A nanobody against a Roseateles I42 family protein

The target is a protease inhibitor I42 family protein from an unclassified Roseateles, and the sequence used here may be a single domain of it. The site combines a face of beta strands, carrying both hydrophobic and charged side chains, with a neighbouring loop.

Target sequence: MRLKFEAGKPFELKLGSAPSTGYLWEPLTPPAGLRVSELAMEQVAAPSPGDGGQQVFQVLADKPGHYVLAFQYKRRWEREPIETRVIELDLY

Starting nanobody (VHH): QVQLVESGGGLVRTGGSLRLSCAASGSNVRILLAKWYRQAPGLQREWIATIIVGRPPRYASSVEGRFTGSRENEETVYLYLNNLEPEDTAVYYCEVHLSGRLGGYWGQGTQVTVSS

Modelled complex:
Amino acid sequence: MRLKFEAGKPFELKLGSAPSTGYLWEPLTPPAGLRVSELAMEQVAAPSPGDGGQQVFQVLADKPGHYVLAFQYKRRWEREPIETRVIELDLY
Amino acid sequence: QVQLVESGGGLVRTGGSLRLSCAASGSNVRILLAKWYRQAPGLQREWIATIIVGRPPRYASSVEGRFTGSRENEETVYLYLNNLEPEDTAVYYCEVHLSGRLGGYWGQGTQVTVSS
């Protein structure tokens, strides 16, 4: 998946999860210049119905560029994820 | 220090097959995304395949159905070249993006030569 966003402005990535299972998305270490943080639901800028089954991550880069970001879907106590999701970001 | 090496090229007859390898070495390397390109003499570099963790590979129309990409492990990807034609003669390059590192890493390429 390749997404385009404006550099210098934060944006949100929504990832579906099943919280009752203990499986959660965790970002892998982002590349230099990219900041990623998980938002609590009250911090979400563009809420929608059904967001309770999702994790929302705020992403920001100050400089334009091509960035590759990855998330792992796993239980915190387990070493191996059951899914890895890679997102290409073109920030203009 | 990250190093990226393409290998597996060579001379093959029309209809033949090769397996290209793209291997990253260094501390804690993990390939998230690999793109294969090729460049014939006098031509522009052509994208031919993208291998991305968690998704099916994608191919240029010129090679779809003949080339297959796969990720062997966190450090190595392959590109299988089947039913090769003289028009496939080129230097093949791999560009990788690694977890936690900015930008793409390139090797020096591996030559594929297909004779009639």
């Amino acid at each position: 998946m390749r997404l385009k966003f404006e550099a210098g402005k934060p944006f949100e990535l929504k990832l579906g999860s099943a919280p009752s299972t203990g499986y959660l998305w965790e970002p892998l270490t982002p590349p230099a210049g990219l900041r990623v943080s998980e938002l609590a639901m009250e911090q979400v800028a563009a809420p929608s119905p059904g967001d309770g089954g999702q994790q929302v991550f705020q992403v920001l880069a100050d400089k334009p560029g091509h960035y590759v970001l990855a998330f792992q879907y796993k239980r915190r106590w387990e070493r191996e994820p059951i899914e890895t999701r890679v997102i290409e970001l073109d920030l203009y | 220090q990250v190093q990226l090496v393409e290998s597996g090229g060579g001379l093959v007859r029309t209809g033949g097959s090769l397996r290209l390898s793209c291997a990253a070495s260094g501390s804690n390397v993990r390939i998230l995304l690999a793109k294969w390109y090729r460049q014939a003499p006098g031509l522009q570099r052509e994208w031919i395949a993208t291998i991305i963790v968690g998704r099916p590979p994608r191919y240029a129309s010129s090679v779809e159905g003949r080339f297959t990409g796969s990720r062997e492990n966190e450090e190595t990807v392959y590109l299988y070249l089947n039913n090769l034609e003289p028009e496939d003669t080129a230097v093949y390059y791999c560009e990788v993006h690694l977890s936690g590192r900015l930008g793409g890493y390139w090797g020096q390429g591996t030559q594929v030569t297909v004779s009639s």

All structures and outcomes here are model predictions, and experiments might show something different. Residues are numbered sequentially along each chain, not by an antibody numbering scheme.

The target's strands contribute R2, H66, Y67, V68, A70, T84, R85, V86 and E88 to the site, and its loop runs from L28 to A32. In the starting design, CDR1 places L32 on target V68, A70 and V86 and places L33 against target E88, which also forms a salt bridge with binder K35. In CDR2, I52 rests on target V86 and V53 on target T84. In CDR3, H97 meets target V68, G100 makes a backbone hydrogen bond with target T29, and L102 lies against target P31 and Y67. Each variant is made from the running best and compared with it.

1. Per the model, binding after V53W moves upward relative to the starting design. In CDR2, the valine reaches only target T84. The tryptophan keeps that contact, spreads across target L28, Q72 and V86, and forms a backbone hydrogen bond to T84. Binder L33 also picks up target V68. The likely benefit is that a broad aromatic ring can span strand and loop, covering surface beyond the reach of valine. V53W is carried forward.

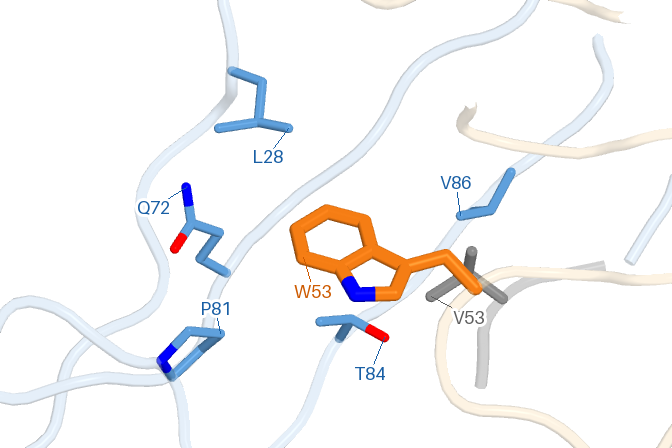
V53W is shown with the old side chain in gray, the new one in orange, and target L28, Q72, P81, T84 and V86 in blue. Each close-up shows one of several predicted models, with close polar atoms joined by dashes; some don't hold up in repeat predictions, and the text doesn't count them.

2. Variant K35R+R101G is predicted to be affinity-lowering. At CDR1 position 35, arginine keeps the lysine's salt bridge with target E88 and remains close to the like charge of target R2. In CDR3, position 101 only grazes target P31, whether as arginine or glycine. These unchanged contacts do not explain the loss, and neither edit can be singled out. Both are dropped.

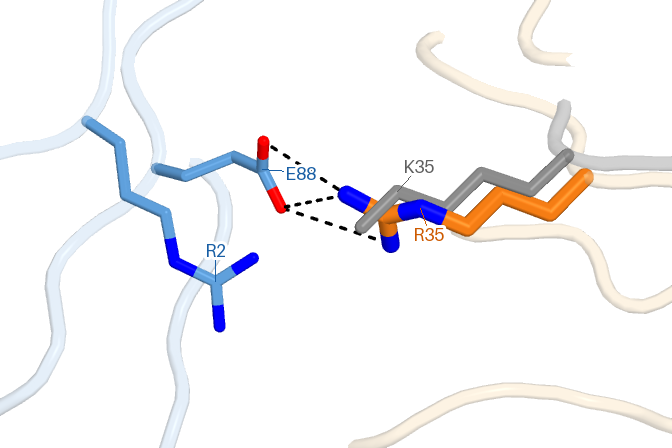
K35R is shown with target R2 and E88.

3. In the computational screen, H97V is predicted to weaken binding sharply. The CDR3 histidine lies against target V68, whereas the valine variant yields no reliable bound structure from which to read new contacts. A short, branched side chain may be unable to cover the surface that the ring reaches. The running best keeps H97.

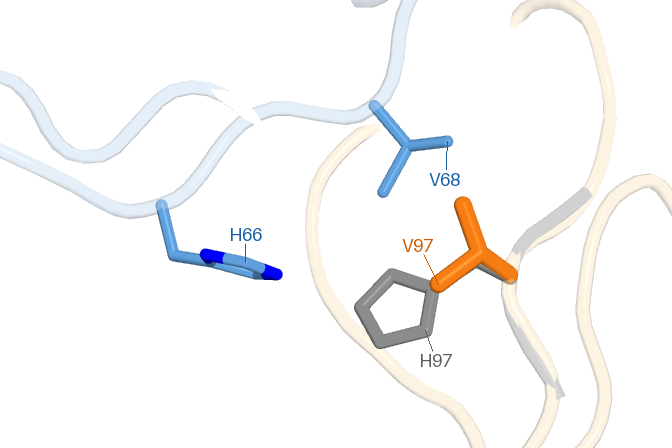
H97V is laid onto the earlier design's pose, beside target H66 and V68.

4. Upon S99L+L102Q, the complex is predicted to form more readily. Both edits are in CDR3. The serine at 99 hardly reaches target L28 and T29, while leucine settles against both. Glutamine at 102 retains the old leucine's contacts with target P31 and Y67 and adds a hydrogen bond to the backbone of target H66. Extra nonpolar contact on the loop and a well-placed amide could each help, but their contributions are not separated. Both edits join V53W in the running best.

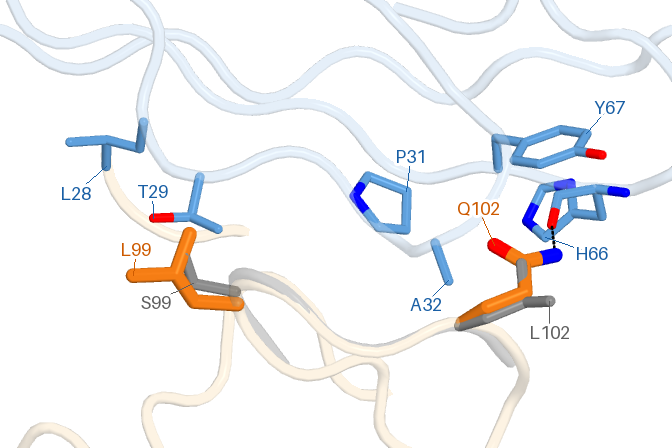
S99L+L102Q is shown with target L28, T29, P31, A32, H66 and Y67.

5. Modelled binding after I52V+G100Y moves steeply downward. In the running best, I52 in CDR2 rests on target V86, and G100 in CDR3 pairs its backbone with that of target T29. The variant cannot be placed on the target with confidence. Tyrosine may be too bulky where the two backbones meet, and valine may cover V86 less well, but either edit could be responsible. Neither is kept.

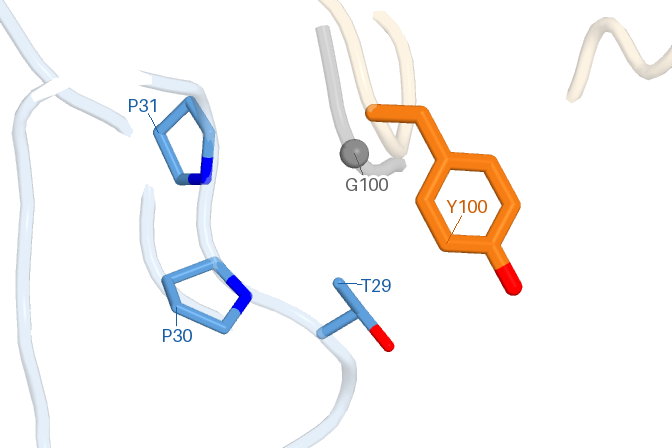
G100Y is shown with target T29, P30 and P31.

6. Variant L32H is predicted to be strongly affinity-lowering. The CDR1 leucine covers target V68 and A70, and with histidine the model finds no dependable arrangement of the complex. Those two target side chains offer no hydrogen-bond partner, so burying a polar imidazole against them is plausibly costly. L32 stays.

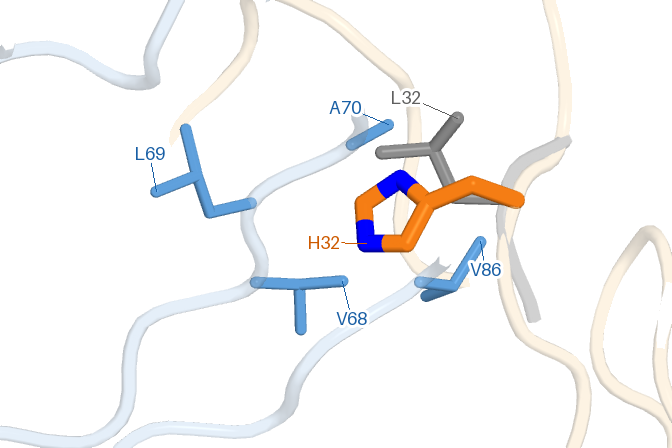
L32H is laid onto the earlier design's pose, with target V68, L69, A70 and V86.

7. The screen predicts that G54D weakens binding. The CDR2 glycine merely brushes target T84, while aspartate lies against target R85 and V86 and hydrogen-bonds to the V86 backbone. Binder R55 gains a bond to that backbone too. In CDR3, however, L99 loses target T29 and Q102 loses target P31. One reading is that the new contacts on the strand shift the binder away from the loop, at a net cost. The edit is dropped.

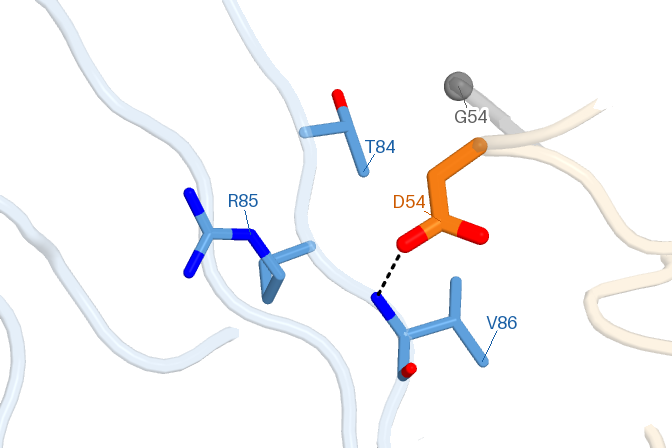
G54D is shown with target T84, R85 and V86.

8. Upon I52L+Q102D, the complex is expected to form far less readily. Leucine at CDR2 position 52 still touches target V86. In CDR3, aspartate gives up the glutamine's contacts with target P31 and Y67 and its bond to the H66 backbone, instead touching target A32 and bonding to its backbone. A shorter, charged side chain that lacks the amide's hydrogen-bond donor may suit this spot poorly, though a cost from I52L cannot be excluded. The running best is unchanged.

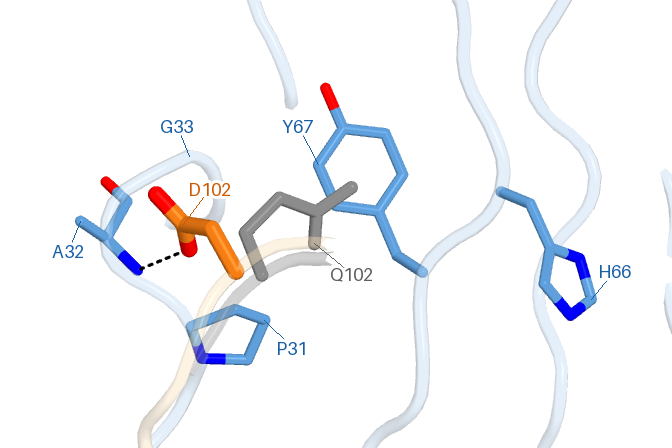
Q102D is shown with target P31, A32, G33, H66 and Y67.

9. Per the model, binding after H97Y moves upward relative to the running best. Histidine at this CDR3 position contacts target V68 alone, whereas tyrosine covers target H66 as well, and binder Q102 gains contact with target A32. Together with the large predicted loss for valine, this suggests that the position rewards a ring with enough reach to lie across the strand. H97Y is carried forward.

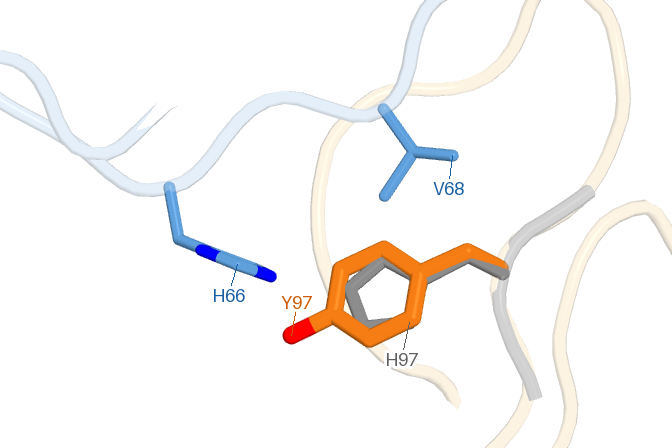
H97Y is shown with target H66 and V68.

10. Variant I52Y is predicted to be roughly affinity-preserving. The CDR2 side chain exchanges nonpolar contact with target V86 for a hydrogen bond to target E88, and binder R55 gains a bond to the V86 backbone. Meanwhile, the backbone hydrogen bonds from binder W53 to target T84 and from binder G100 to target T29 disappear. Gains and losses appear to cancel, and the running best keeps I52.

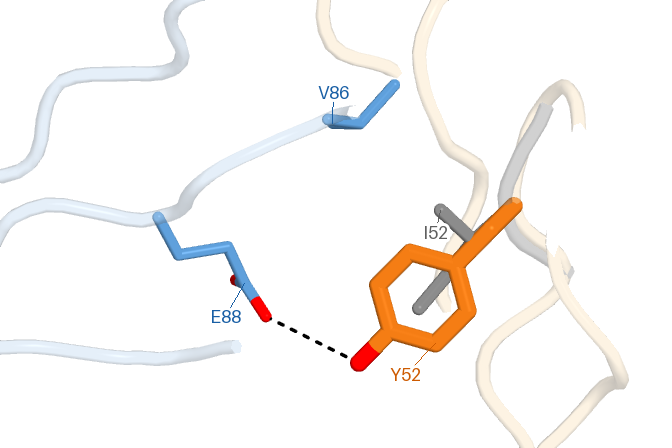
I52Y is shown with target V86 and E88.

11. In the screen, G100S is predicted to weaken binding. Serine touches target T29 but lacks the backbone hydrogen bond that glycine makes there. Its CDR3 neighbours also let go, with L99 losing target T29 and Q102 losing target P31 and A32. Glycine's small size and conformational freedom probably let CDR3 approach the target loop closely, which would also fit the result for the pair containing G100Y. G100 stays.

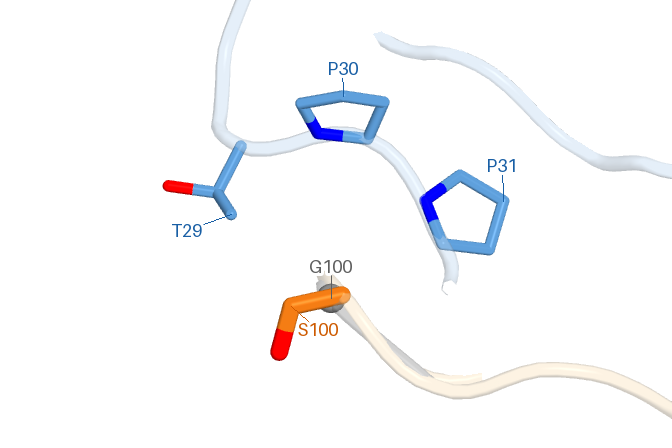
G100S is shown with target T29, P30 and P31.

12. Upon L33S, the complex is predicted to form much less readily. The CDR1 leucine lies against target E88, and the serine variant has no trustworthy modelled interface. Although glutamate is charged at its tip, its stem offers nonpolar surface. Leucine may cover that stem and shelter the salt bridge with binder K35 in a way that small, polar serine cannot. The edit is dropped.

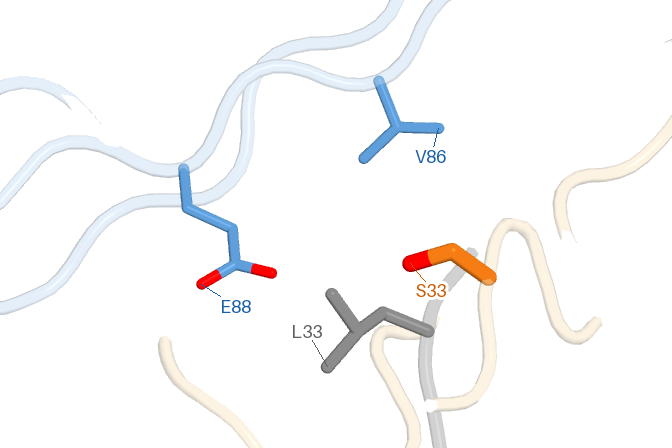
L33S is shown with target V86 and E88.

13. Computed binding after L33V moves downward. Valine at this CDR1 position contacts target V68 in place of E88, and binder W53 loses its backbone hydrogen bond to target T84. The penalty is milder than with serine, suggesting that nonpolar character helps but that leucine's length and shape matter too. L33 stays.

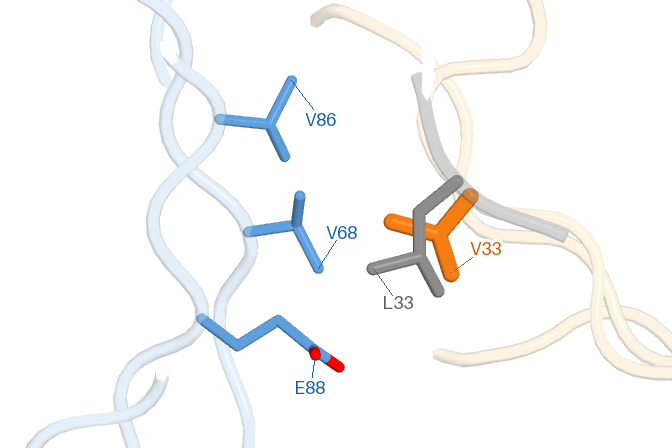
L33V is shown with target V68, V86 and E88.

14. Variant R101K is predicted to preserve affinity, more or less. Arginine and lysine at this CDR3 position both make only glancing contact with target P31. The exchange keeps the positive charge and involves little of the interface, which probably explains the lack of effect. The running best retains R101.

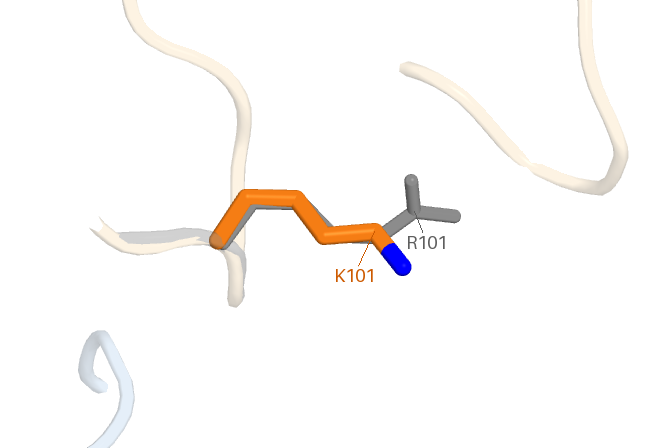
R101K is shown alone, with no target residue close enough to be drawn.

15. The screen predicts that I52Y+R58E leaves binding about unchanged. Tyrosine again trades target V86 for a hydrogen bond to target E88, and binder W53 and G100 again lose their backbone bonds. Position 58, also in CDR2, has no lasting contact with the target as either arginine or glutamate. Since I52Y alone behaves similarly, the charge reversal seems to matter little. Neither edit is kept.

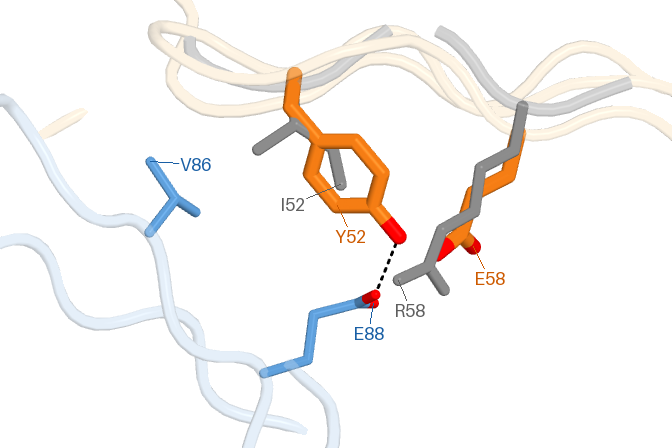
I52Y+R58E is shown with target V86 and E88.

16. Upon R55K, the complex is expected to form about as readily as before. The CDR2 arginine sits near the like charge of target R85, and so does the lysine. Any repulsion presumably persists, so this variant does not reveal what removing the charge would do. R55 stays.

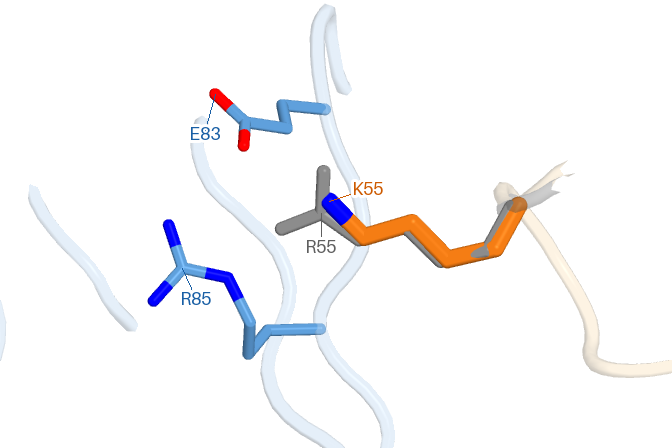
R55K is shown with target E83 and R85.

17. Per the model, binding after I52L+Q102H moves far downward. Leucine in CDR2 maintains contact with target V86. In CDR3, histidine keeps only target Y67, losing target P31, A32 and the bond to the H66 backbone, while binder W53 loses its backbone bond to target T84. A rigid ring may be unable to follow glutamine's path between loop and strand. However, I52L is also present in variant 8 and is never tested alone, so it could contribute to both large losses. Both edits are dropped.

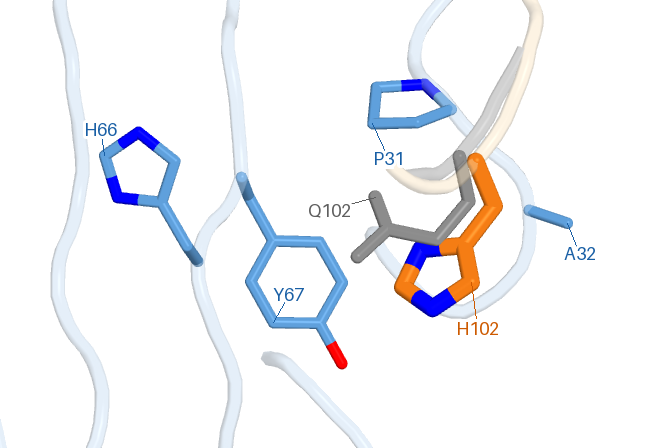
Q102H is shown with target P31, A32, H66 and Y67.

The best design overall is variant 9, which carries V53W+H97Y+S99L+L102Q. It is predicted to bind far better than the starting nanobody, and its interface is modelled with confidence.

Final sequence: QVQLVESGGGLVRTGGSLRLSCAASGSNVRILLAKWYRQAPGLQREWIATIIWGRPPRYASSVEGRFTGSRENEETVYLYLNNLEPEDTAVYYCEVYLLGRQGGYWGQGTQVTVSS

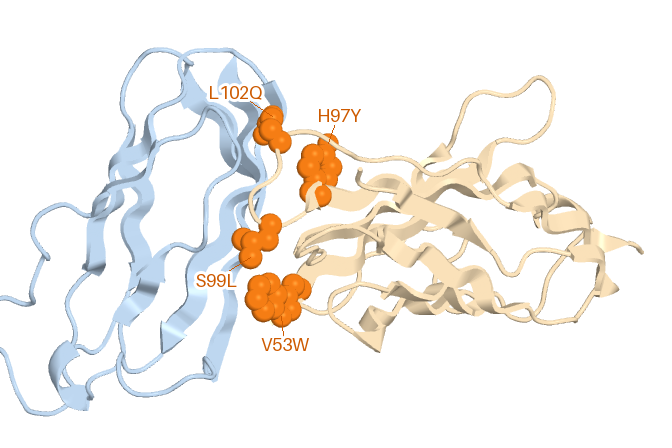
The whole final complex is shown with the target in pale blue, the binder in pale orange, and the side chains that differ from the start as orange spheres.

On the target's strands, the predictions favor broad hydrophobic and aromatic cover. That means leucine at binder position 32 over target V68 and A70, leucine at 33 against target E88, and tyrosine at 97 across target H66 and V68. Tryptophan at 53 links target T84 to L28 in the loop. Lysine at 35 supplies the salt bridge to target E88, and isoleucine at 52 covers target V86, with tyrosine tolerated there at no predicted gain.

Along the target's loop, the predictions favor a close-fitting CDR3. Glycine at 100 pairs with the backbone of target T29. Leucine at 99 covers target L28 and T29, and glutamine at 102 reaches the backbone of target H66, although these two edits are supported only as a pair. Binder positions 55 and 101 accept lysine, and 58 appears to accept glutamate.

The predictions argue against histidine at binder position 32, smaller side chains at 33 or 97, aspartate at 54, and even a small side chain at 100. They also disfavor K35R together with R101G, and I52L together with aspartate or histidine at 102. New hydrogen bonds on the strands bring no predicted benefit when CDR3 loses part of its hold on the loop, so the favored binder engages both parts of the site at once.